Recognition of a phage tail protein by a nanobody

A lysine on one strand of a phage tail protein from Eubacteriales offered a binding partner both a charged side chain and an accessible backbone. Near it lay a loop bearing a tyrosine and a serine, and a hydrophobic patch formed around a phenylalanine and a leucine. This surface was the target for a nanobody (VHH), which was altered in successive mutants, each made from the best design so far, here called the working design. All structures and binding outcomes described here came from computational prediction and were not measured.

Target sequence: MYGRQNTEIVPGYLSYARGVGGHSPGWHRIAKIKGKFTEYSCVISVKRIWNRSAPEYQKIQFLSAYSARKFISLEAISASHIWTKIRETYDETEDCSYMEIYQNASSENWWLIIIENAIGAYEGSDWKAIPPELTQETLSGVTVLASLDLPANNPD

Starting nanobody sequence: QVQLQESGGGLVQAGGSLRLSCAASAADLSTFNVGWYRQAPGKERAAAAAAFANGVTLAADSVKGRFTISRDNAKNTVYLQMNSLKPEDTAVYYCAADDVTKVWGLYWGQGTQVTVSS

Co-folded model of the target and the binder:
């Protein structure tokens, strides 16, 4: 299949969502994938898109190879450091994994979430961006698989 | 350099049990996610179970309830207890470890053969 790969859009490679980050601080789900031993890596970008707000932008690599799972900060432009942590969780009831970002203060801002999948050629297994959805620090049947404290780059 | 050594494989009858060990040298496994993987003849390698540095464990659906992963940080070793073994569990079993404090680095053991006779 050599020649076709050069001219085709890979299904599921790019995913995006918009939504209001919660009016309360807390963990927000921003991406979803089926299963627990996924080997699908991606780059996820989260930004505030309301032009009356201080700029907030996080670009993060997620690397996944079975039990090896890591977030790596690629770029952070933050006027207020409102997003302080990112984590991956697995929900055993749904058999799904989520990426969740922690908002440390109330906001009425809209978010844009963009995902670029590294191996989006396989059907039904790519990370999907979802509108931000508030969740709890802990939930029954939900476990944390990876996490990263996000950098602050806003000078005083 | 981190080195992993598996042991405990062998021949066992269906319904039997085996305990695999993955011992590490040149690194403290307490900051590692450690997984057991297996490759049956003619098949792709697949994850069987994982013990995360934060204490979480997961098992693949095909072995859930039969395989239990555990770690002993004092011995710098991760174990896979395999019970109620079936012929389809026949495979080379590999230990793999990833240091959660580093950008990337997945270290593999040499593998140990498990053969389950019917």
């Amino acid at each position: 299949m050599y020649g076709r790969q050069n001219t085709e859009i890979v299904p599921g490679y790019l995913s995006y969502a918009r939504g209001v980050g919660g009016h309360s601080p807390g963990w927000h789900r921003i991406a979803k994938i089926k299963g627990k031993f996924t080997e699908y890596s991606c780059v996820i970008s989260v930004k505030r898109i309301w032009n009356r707000s201080a700029p907030e932008y996080q670009k993060i690599q997620f690397l996944s190879a079975y039990s090896a799972r890591k977030f790596i900060s690629l770029e952070a432009i933050s006027a207020s450091h409102i997003w302080t942590k990112i984590r991956e969780t697995y929900d055993e009831t749904e058999d799904c994994s989520y990426m969740e970002i922690y908002q440390n203060a109330s906001s009425e801002n809209w978010w844009l979430i963009i995902i670029e999948n590294a191996i989006g050629a396989y059907e039904g297994s790519d990370w999907k961006a979802i509108p931000p959805e508030l969740t709890q620090e802990t939930l029954s049947g939900v476990t944390v698989l990876a996490s990263l404290d996000l950098p602050a780059n806003n000078p005083d | 350099q981190v080195q992993l050594q598996e042991s405990g494989g062998g021949l066992v009858q269906a319904g039997g049990s085996l305990r695999l060990s993955c011992a590490a040298s040149a690194a403290d496994l307490s900051t590692f996610n450690v997984g057991w993987y297996r490759q049956a003849p003619g098949k792709e390698r697949a994850a069987a179970a994982a013990a995360f540095a934060n204490g979480v464990t997961l098992a693949a659906d095909s072995v859930k309830g039969r395989f239990t992963i555990s770690r002993d940080n004092a011995k710098n070793t991760v174990y896979l207890q395999m019970n109620s073994l079936k012929p389809e569990d026949t495979a080379v079993y590999y230990c793999a470890a990833d240091d959660v404090t580093k950008v990337w680095g997945l270290y593999w053991g040499q593998g140990t053969q498990v053969t389950v006779s019917s």

Residues are numbered sequentially along each chain, with no antibody numbering scheme. In the starting model the lysine, target K70, formed a salt bridge with D98 of the nanobody's CDR3 and hydrogen bonds with the backbone of that loop. Nanobody N33 in CDR1 and Y37 in the framework hydrogen-bonded to target S67. CDR2 lay across target F37, Y90 and the strand from T143 to L145, while framework residue D61 paired with target K36.

The first mutant, N54V in CDR2, was expected to reduce affinity greatly. The asparagine had made a hydrogen bond to the backbone of target V144, which the hydrocarbon side chain of valine cannot do, and the mutant could not be placed reliably on the target. In this background, the loss of that bond probably went uncompensated.

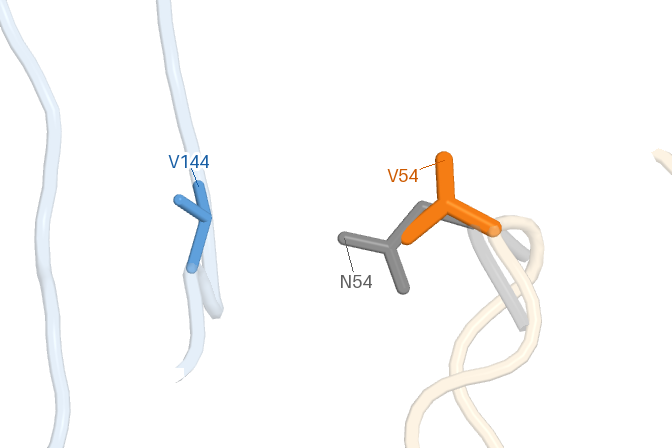
N54V is overlaid on the earlier design's pose beside target V144, with the old side chain in gray, the new one in orange and the target in blue. Dashes in these pictures mark polar contacts in a single prediction; the discussion ignores those that don't recur across predictions.

D98E, in CDR3, was also expected to reduce affinity by a large margin. The aspartate had rested against target A68 while forming its salt bridge with K70, and with glutamate no dependable binding mode emerged. The substitution kept the charge and added a methylene group, which suggested that the reach of the carboxylate mattered as well as its sign.

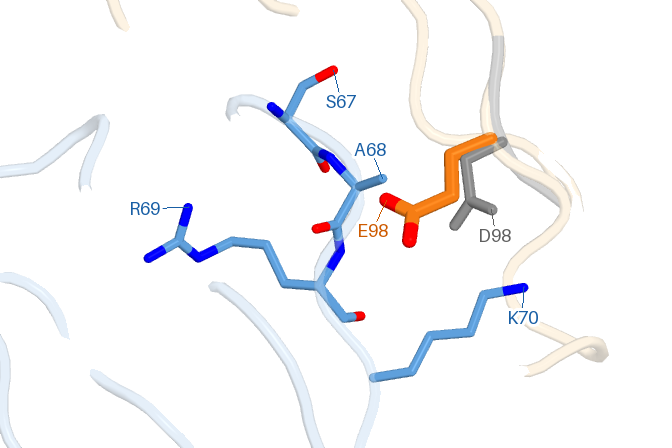
D98E is superimposed on the earlier pose, with target S67, A68, R69 and K70.

The double mutant N33D+V56S, spanning CDR1 and CDR2, was expected to reduce affinity. Nanobody N33 had touched target S67 and hydrogen-bonded to its backbone, and nanobody V56 had lain against target T143. The new contacts were uncertain. Aspartate lacks the hydrogen-bond donor of asparagine, and serine offers less nonpolar surface than valine, so either substitution or both could have been responsible.

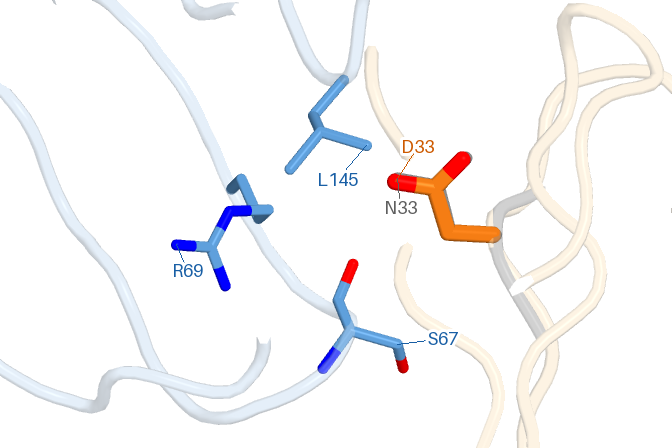
N33D is shown on the earlier pose, near target S67, R69 and L145.

With D99S in CDR3, a reduction in affinity was again expected. The aspartate had bonded to target K70 through its own backbone, which serine could in principle do as well, yet the mutant had no well-defined position on the target. That contact did not explain the result, although removing a negative charge near the lysine may have contributed.

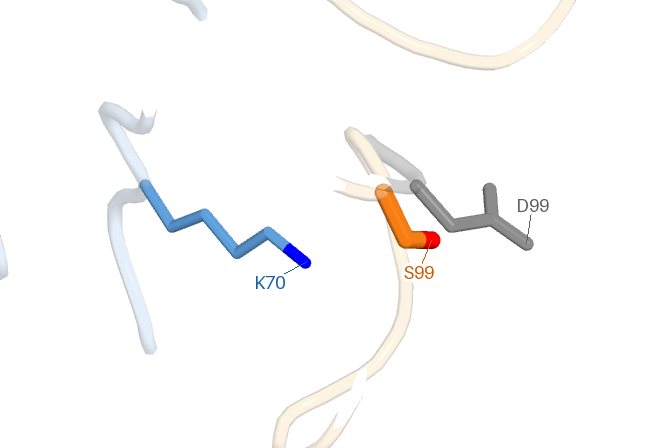
D99S is laid onto the earlier pose next to target K70.

V103I, farther along CDR3, was expected to enhance affinity. The valine had packed against target I72, whereas the isoleucine was modelled with a backbone hydrogen bond to target K70. Since the new bond came from the main chain, the slightly larger side chain may have acted indirectly, by settling the loop against the target strand. The V103I mutant became the working design.

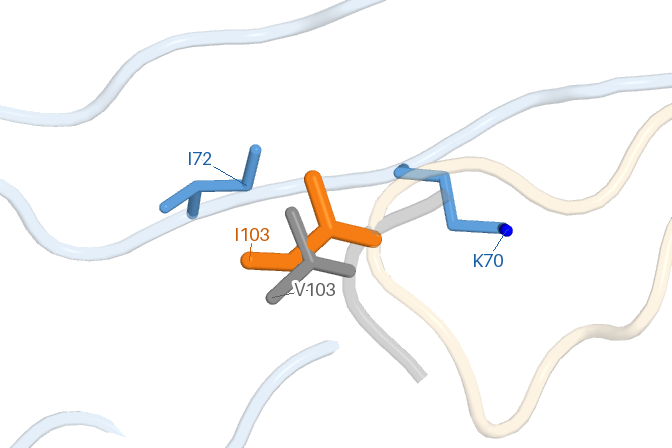
V103I is shown with target K70 and I72.

In the same loop, V100G was expected to reduce affinity sharply. The valine had only grazed target K70, so lost contact hardly accounted for the absence of a reliable complex. Glycine allows a backbone many more conformations than valine does, and a looser CDR3 may have presented its other residues less well.

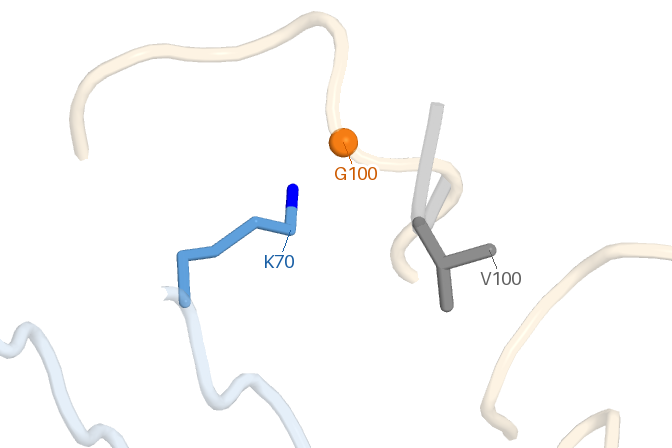
V100G is overlaid on the earlier pose beside target K70.

For F52K+L58Q, both in CDR2, the expectation was a large reduction in affinity. Nanobody F52 had contacted target S67, R69 and L145, and nanobody L58 had covered target K36, F37 and L145. The mutant gave no trustworthy arrangement. Polar side chains were probably poor partners for this largely nonpolar surface, and the new lysine would have brought positive charge near target R69, but the two effects could not be separated.

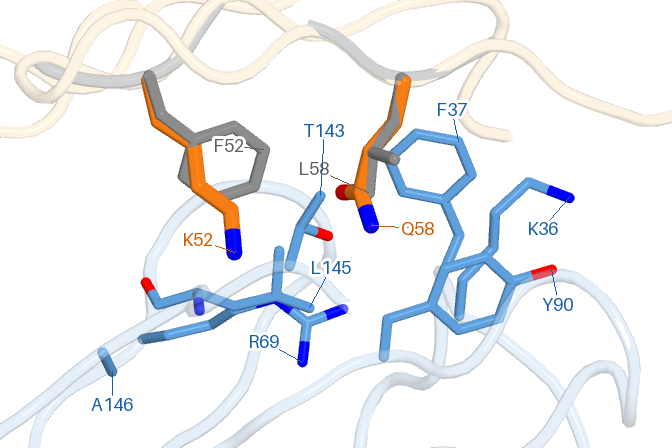
F52K+L58Q is placed on the earlier pose among target residues including K36, F37, R69, Y90 and L145.

N54V was then made on the working design carrying V103I, where it was expected to reduce affinity greatly. As before, the asparagine's hydrogen bond to the backbone of target V144 was given up, and no clear binding mode resulted. The change in CDR3 had evidently not been enough to make this substitution tolerable.

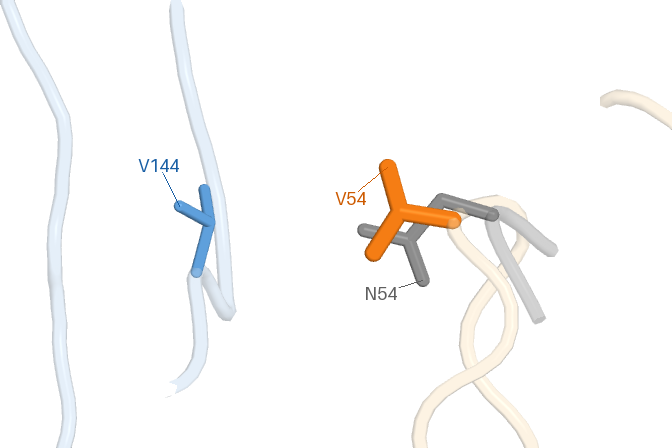
N54V is shown beside target V144.

The CDR3 substitution K102Y was expected to reduce affinity. Lysine and tyrosine both made a backbone hydrogen bond to target K70, so the contacts offered no explanation. Keeping a main-chain interaction did not mean that the side chain could be exchanged freely.

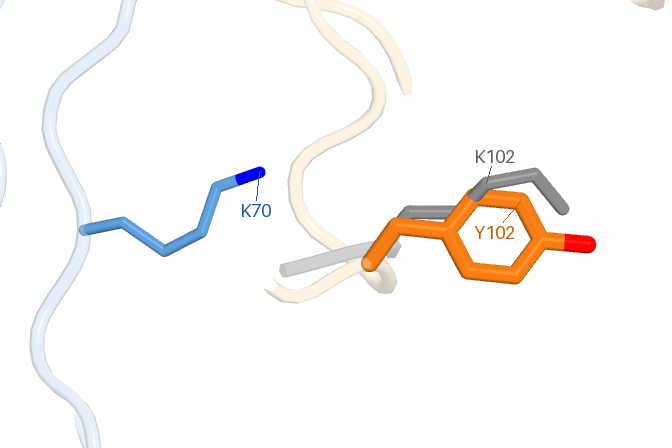
K102Y is shown with target K70.

A steep reduction in affinity was expected from L58I in CDR2. The leucine had fitted against target K36, F37 and L145, but its isomer left the placement of the nanobody in doubt. The two side chains have the same size and similar hydrophobicity, differing in that isoleucine branches closer to the backbone. The position therefore appeared to be sensitive to shape.

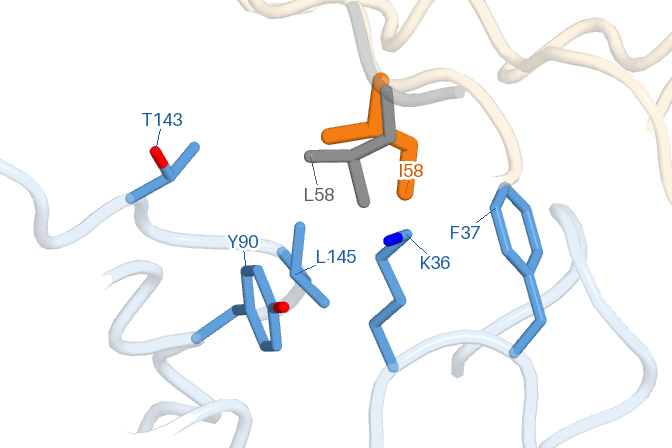
L58I is shown among target K36, F37, Y90, T143 and L145.

V56G, also in CDR2, was expected to enhance affinity. The valine had leaned on target T143, which the glycine scarcely reached. Elsewhere, nanobody D61 no longer lay close to the like-charged target D95. Relief of that repulsion, or greater freedom for the CDR2 backbone, may have outweighed the lost packing. The earlier serine at this position had come together with N33D and gave no clean comparison. The working design now carried V56G+V103I.

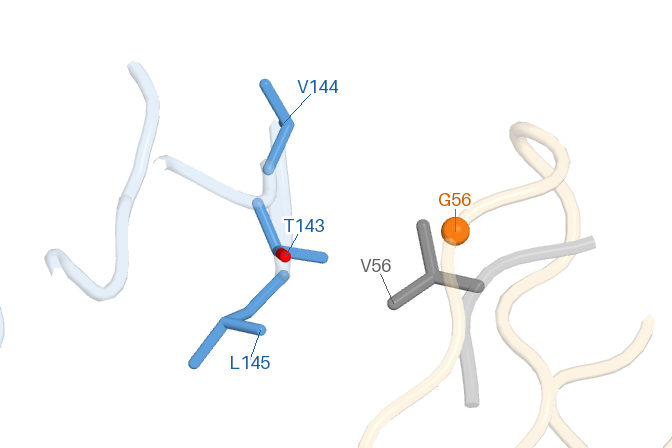
V56G is shown alongside target T143, V144 and L145.

F32Y in CDR1 was expected to leave affinity essentially unchanged. Neither aromatic residue made a persistent contact with the target, so the added hydroxyl group presumably had nothing there to engage. The substitution was not carried forward.

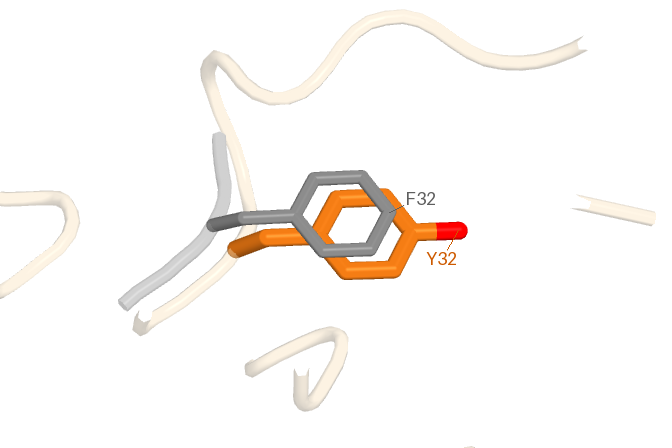
F32Y is shown with no target residue close enough to be drawn.

The mutant A50G, in CDR2, was expected to reduce affinity severely. The alanine had sat against target F37 and S67, and without its methyl group the complex could not be modelled with confidence. Even so small a side chain may have filled a space in the interface, though the added flexibility of glycine could also have played a part.

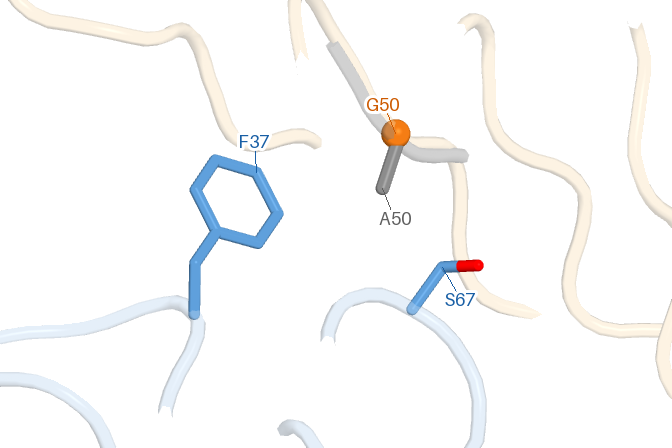
A50G is superimposed on the earlier pose with target F37 and S67.

G35Q in CDR1 was expected to reduce affinity greatly. Where the glycine had only brushed target S67, the glutamine packed against target F37 and S67 and hydrogen-bonded to the backbone of target Y66. Nanobody Y37 also gained a bond to that backbone. However, Y37 lost a hydrogen bond to target S67, and nanobody N33 lost its bond to the S67 backbone. The larger residue seemed to have made its contacts at the cost of a more favorable network around the serine.

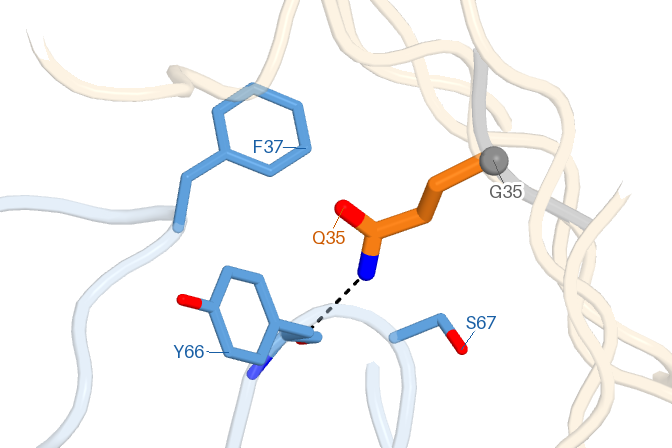
G35Q is shown with target F37, Y66 and S67.

With L58F in CDR2, affinity was expected to fall far below that of the working design. The leucine at this stage touched target K36, F37, Y90 and L145, and no reliable contacts could be assigned to the phenylalanine. A rigid, larger ring was probably a poor fit for a space that had not accommodated isoleucine either.

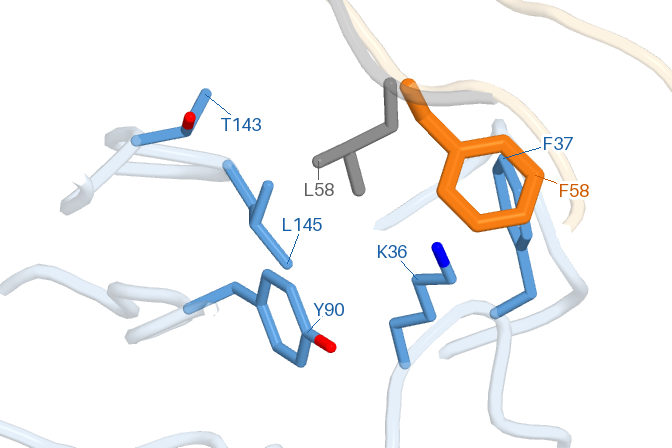
L58F is laid onto the earlier pose among target K36, F37, Y90, T143 and L145.

At the same position, L58E was likewise expected to reduce affinity strongly. A glutamate might in principle have paired with target K36, but no convincing complex was predicted. It would also have placed a charge against target F37 and L145, where shedding its water would be costly. Together, the mutants at this position suggested a need for both the nonpolar character and the shape of leucine.

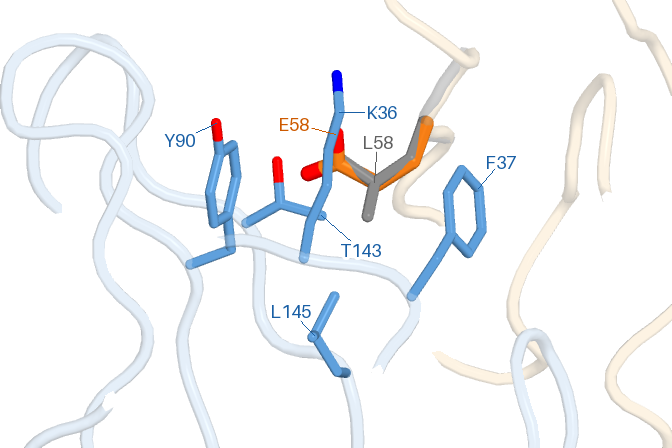
L58E is overlaid on the earlier pose with target K36, F37, Y90, T143 and L145.

F52R, in CDR2, was expected to bring a large reduction in affinity. The phenylalanine had rested on target L145 in the working design, while the arginine mutant found no settled position. Like the lysine tried earlier, arginine replaced an aromatic ring with a positive charge near target L145 and R69. This time the substitution stood alone, which strengthened the inference that a cation was poorly suited there.

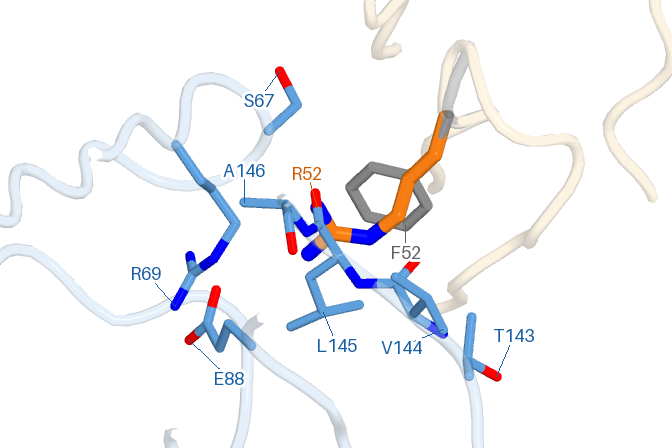
F52R is placed on the earlier pose near target residues including S67, R69, E88 and L145.

N54V+L106Y, combining substitutions in CDR2 and CDR3, was expected to enhance affinity. In place of the asparagine's hydrogen bond to the target backbone, the valine packed along target V144, L145 and A146. The tyrosine reached target A68, whereas the leucine had made no lasting contact. In addition, nanobody N33 gained a hydrogen bond to the backbone of target R69, and nanobody Y37 and F52 gained packing against target S67. Both substitutions entered the working design.

N54V alone had twice been strongly unfavorable, so its effect appeared to depend on context. The tyrosine may have steadied an arrangement in which packing could replace the lost hydrogen bond, or the nearby V56G, absent from both earlier attempts, may have let CDR2 accommodate the valine. L106Y was never tried alone, and neither member of the pair could be credited separately.

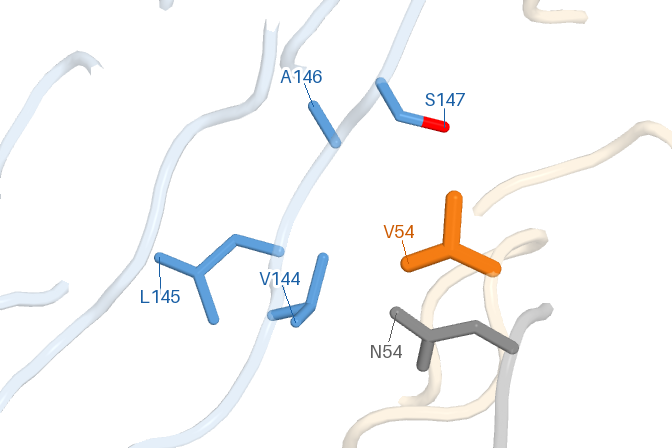
N54V is shown against target V144, L145, A146 and S147.

The best design overall was thus N54V+V56G+V103I+L106Y. Its interface was predicted with confidence, and its substitutions together were expected to enhance affinity greatly over the starting nanobody.

Final nanobody sequence: QVQLQESGGGLVQAGGSLRLSCAASAADLSTFNVGWYRQAPGKERAAAAAAFAVGGTLAADSVKGRFTISRDNAKNTVYLQMNSLKPEDTAVYYCAADDVTKIWGYYWGQGTQVTVSS

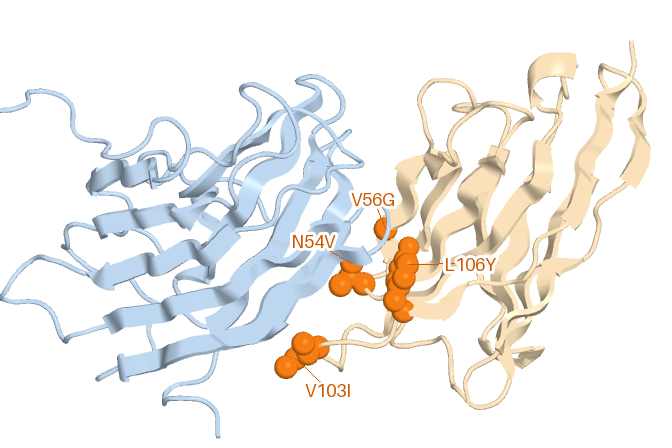
The whole final complex is shown with the target in pale blue, the nanobody in pale orange and the side chains that differ from the start as orange spheres.

The predictions favored a binder that covered the nonpolar patch around target F37, Y90 and L145 with closely fitting side chains: leucine at nanobody position 58, phenylalanine at 52 and alanine at 50. Beside them, glycine was preferred to valine at 56, and valine at 54 was favored only in the company of G56 and Y106. At target K70 they favored a CDR3 with aspartate at 98 for the salt bridge and backbone hydrogen bonds from D99 and K102, flanked in the final model by I103 against target I72 and Y106 against target A68. Nanobody N33 and Y37 supplied hydrogen bonds to the target segment from S67 to R69, with glycine at 35 apparently leaving them room. Framework residues D61 and K64 formed salt bridges with target K36 and E92, respectively, although neither was tested by substitution.

The predictions disfavored a positive charge at nanobody position 52, every tested change of shape or polarity at 58, a longer acid at 98, serine at 99, tyrosine at 102, glutamine at 35, and glycine at 50 or 100. On this surface they favored keeping the close fit of the central contacts and seeking gains at neighboring positions in CDR2 and CDR3.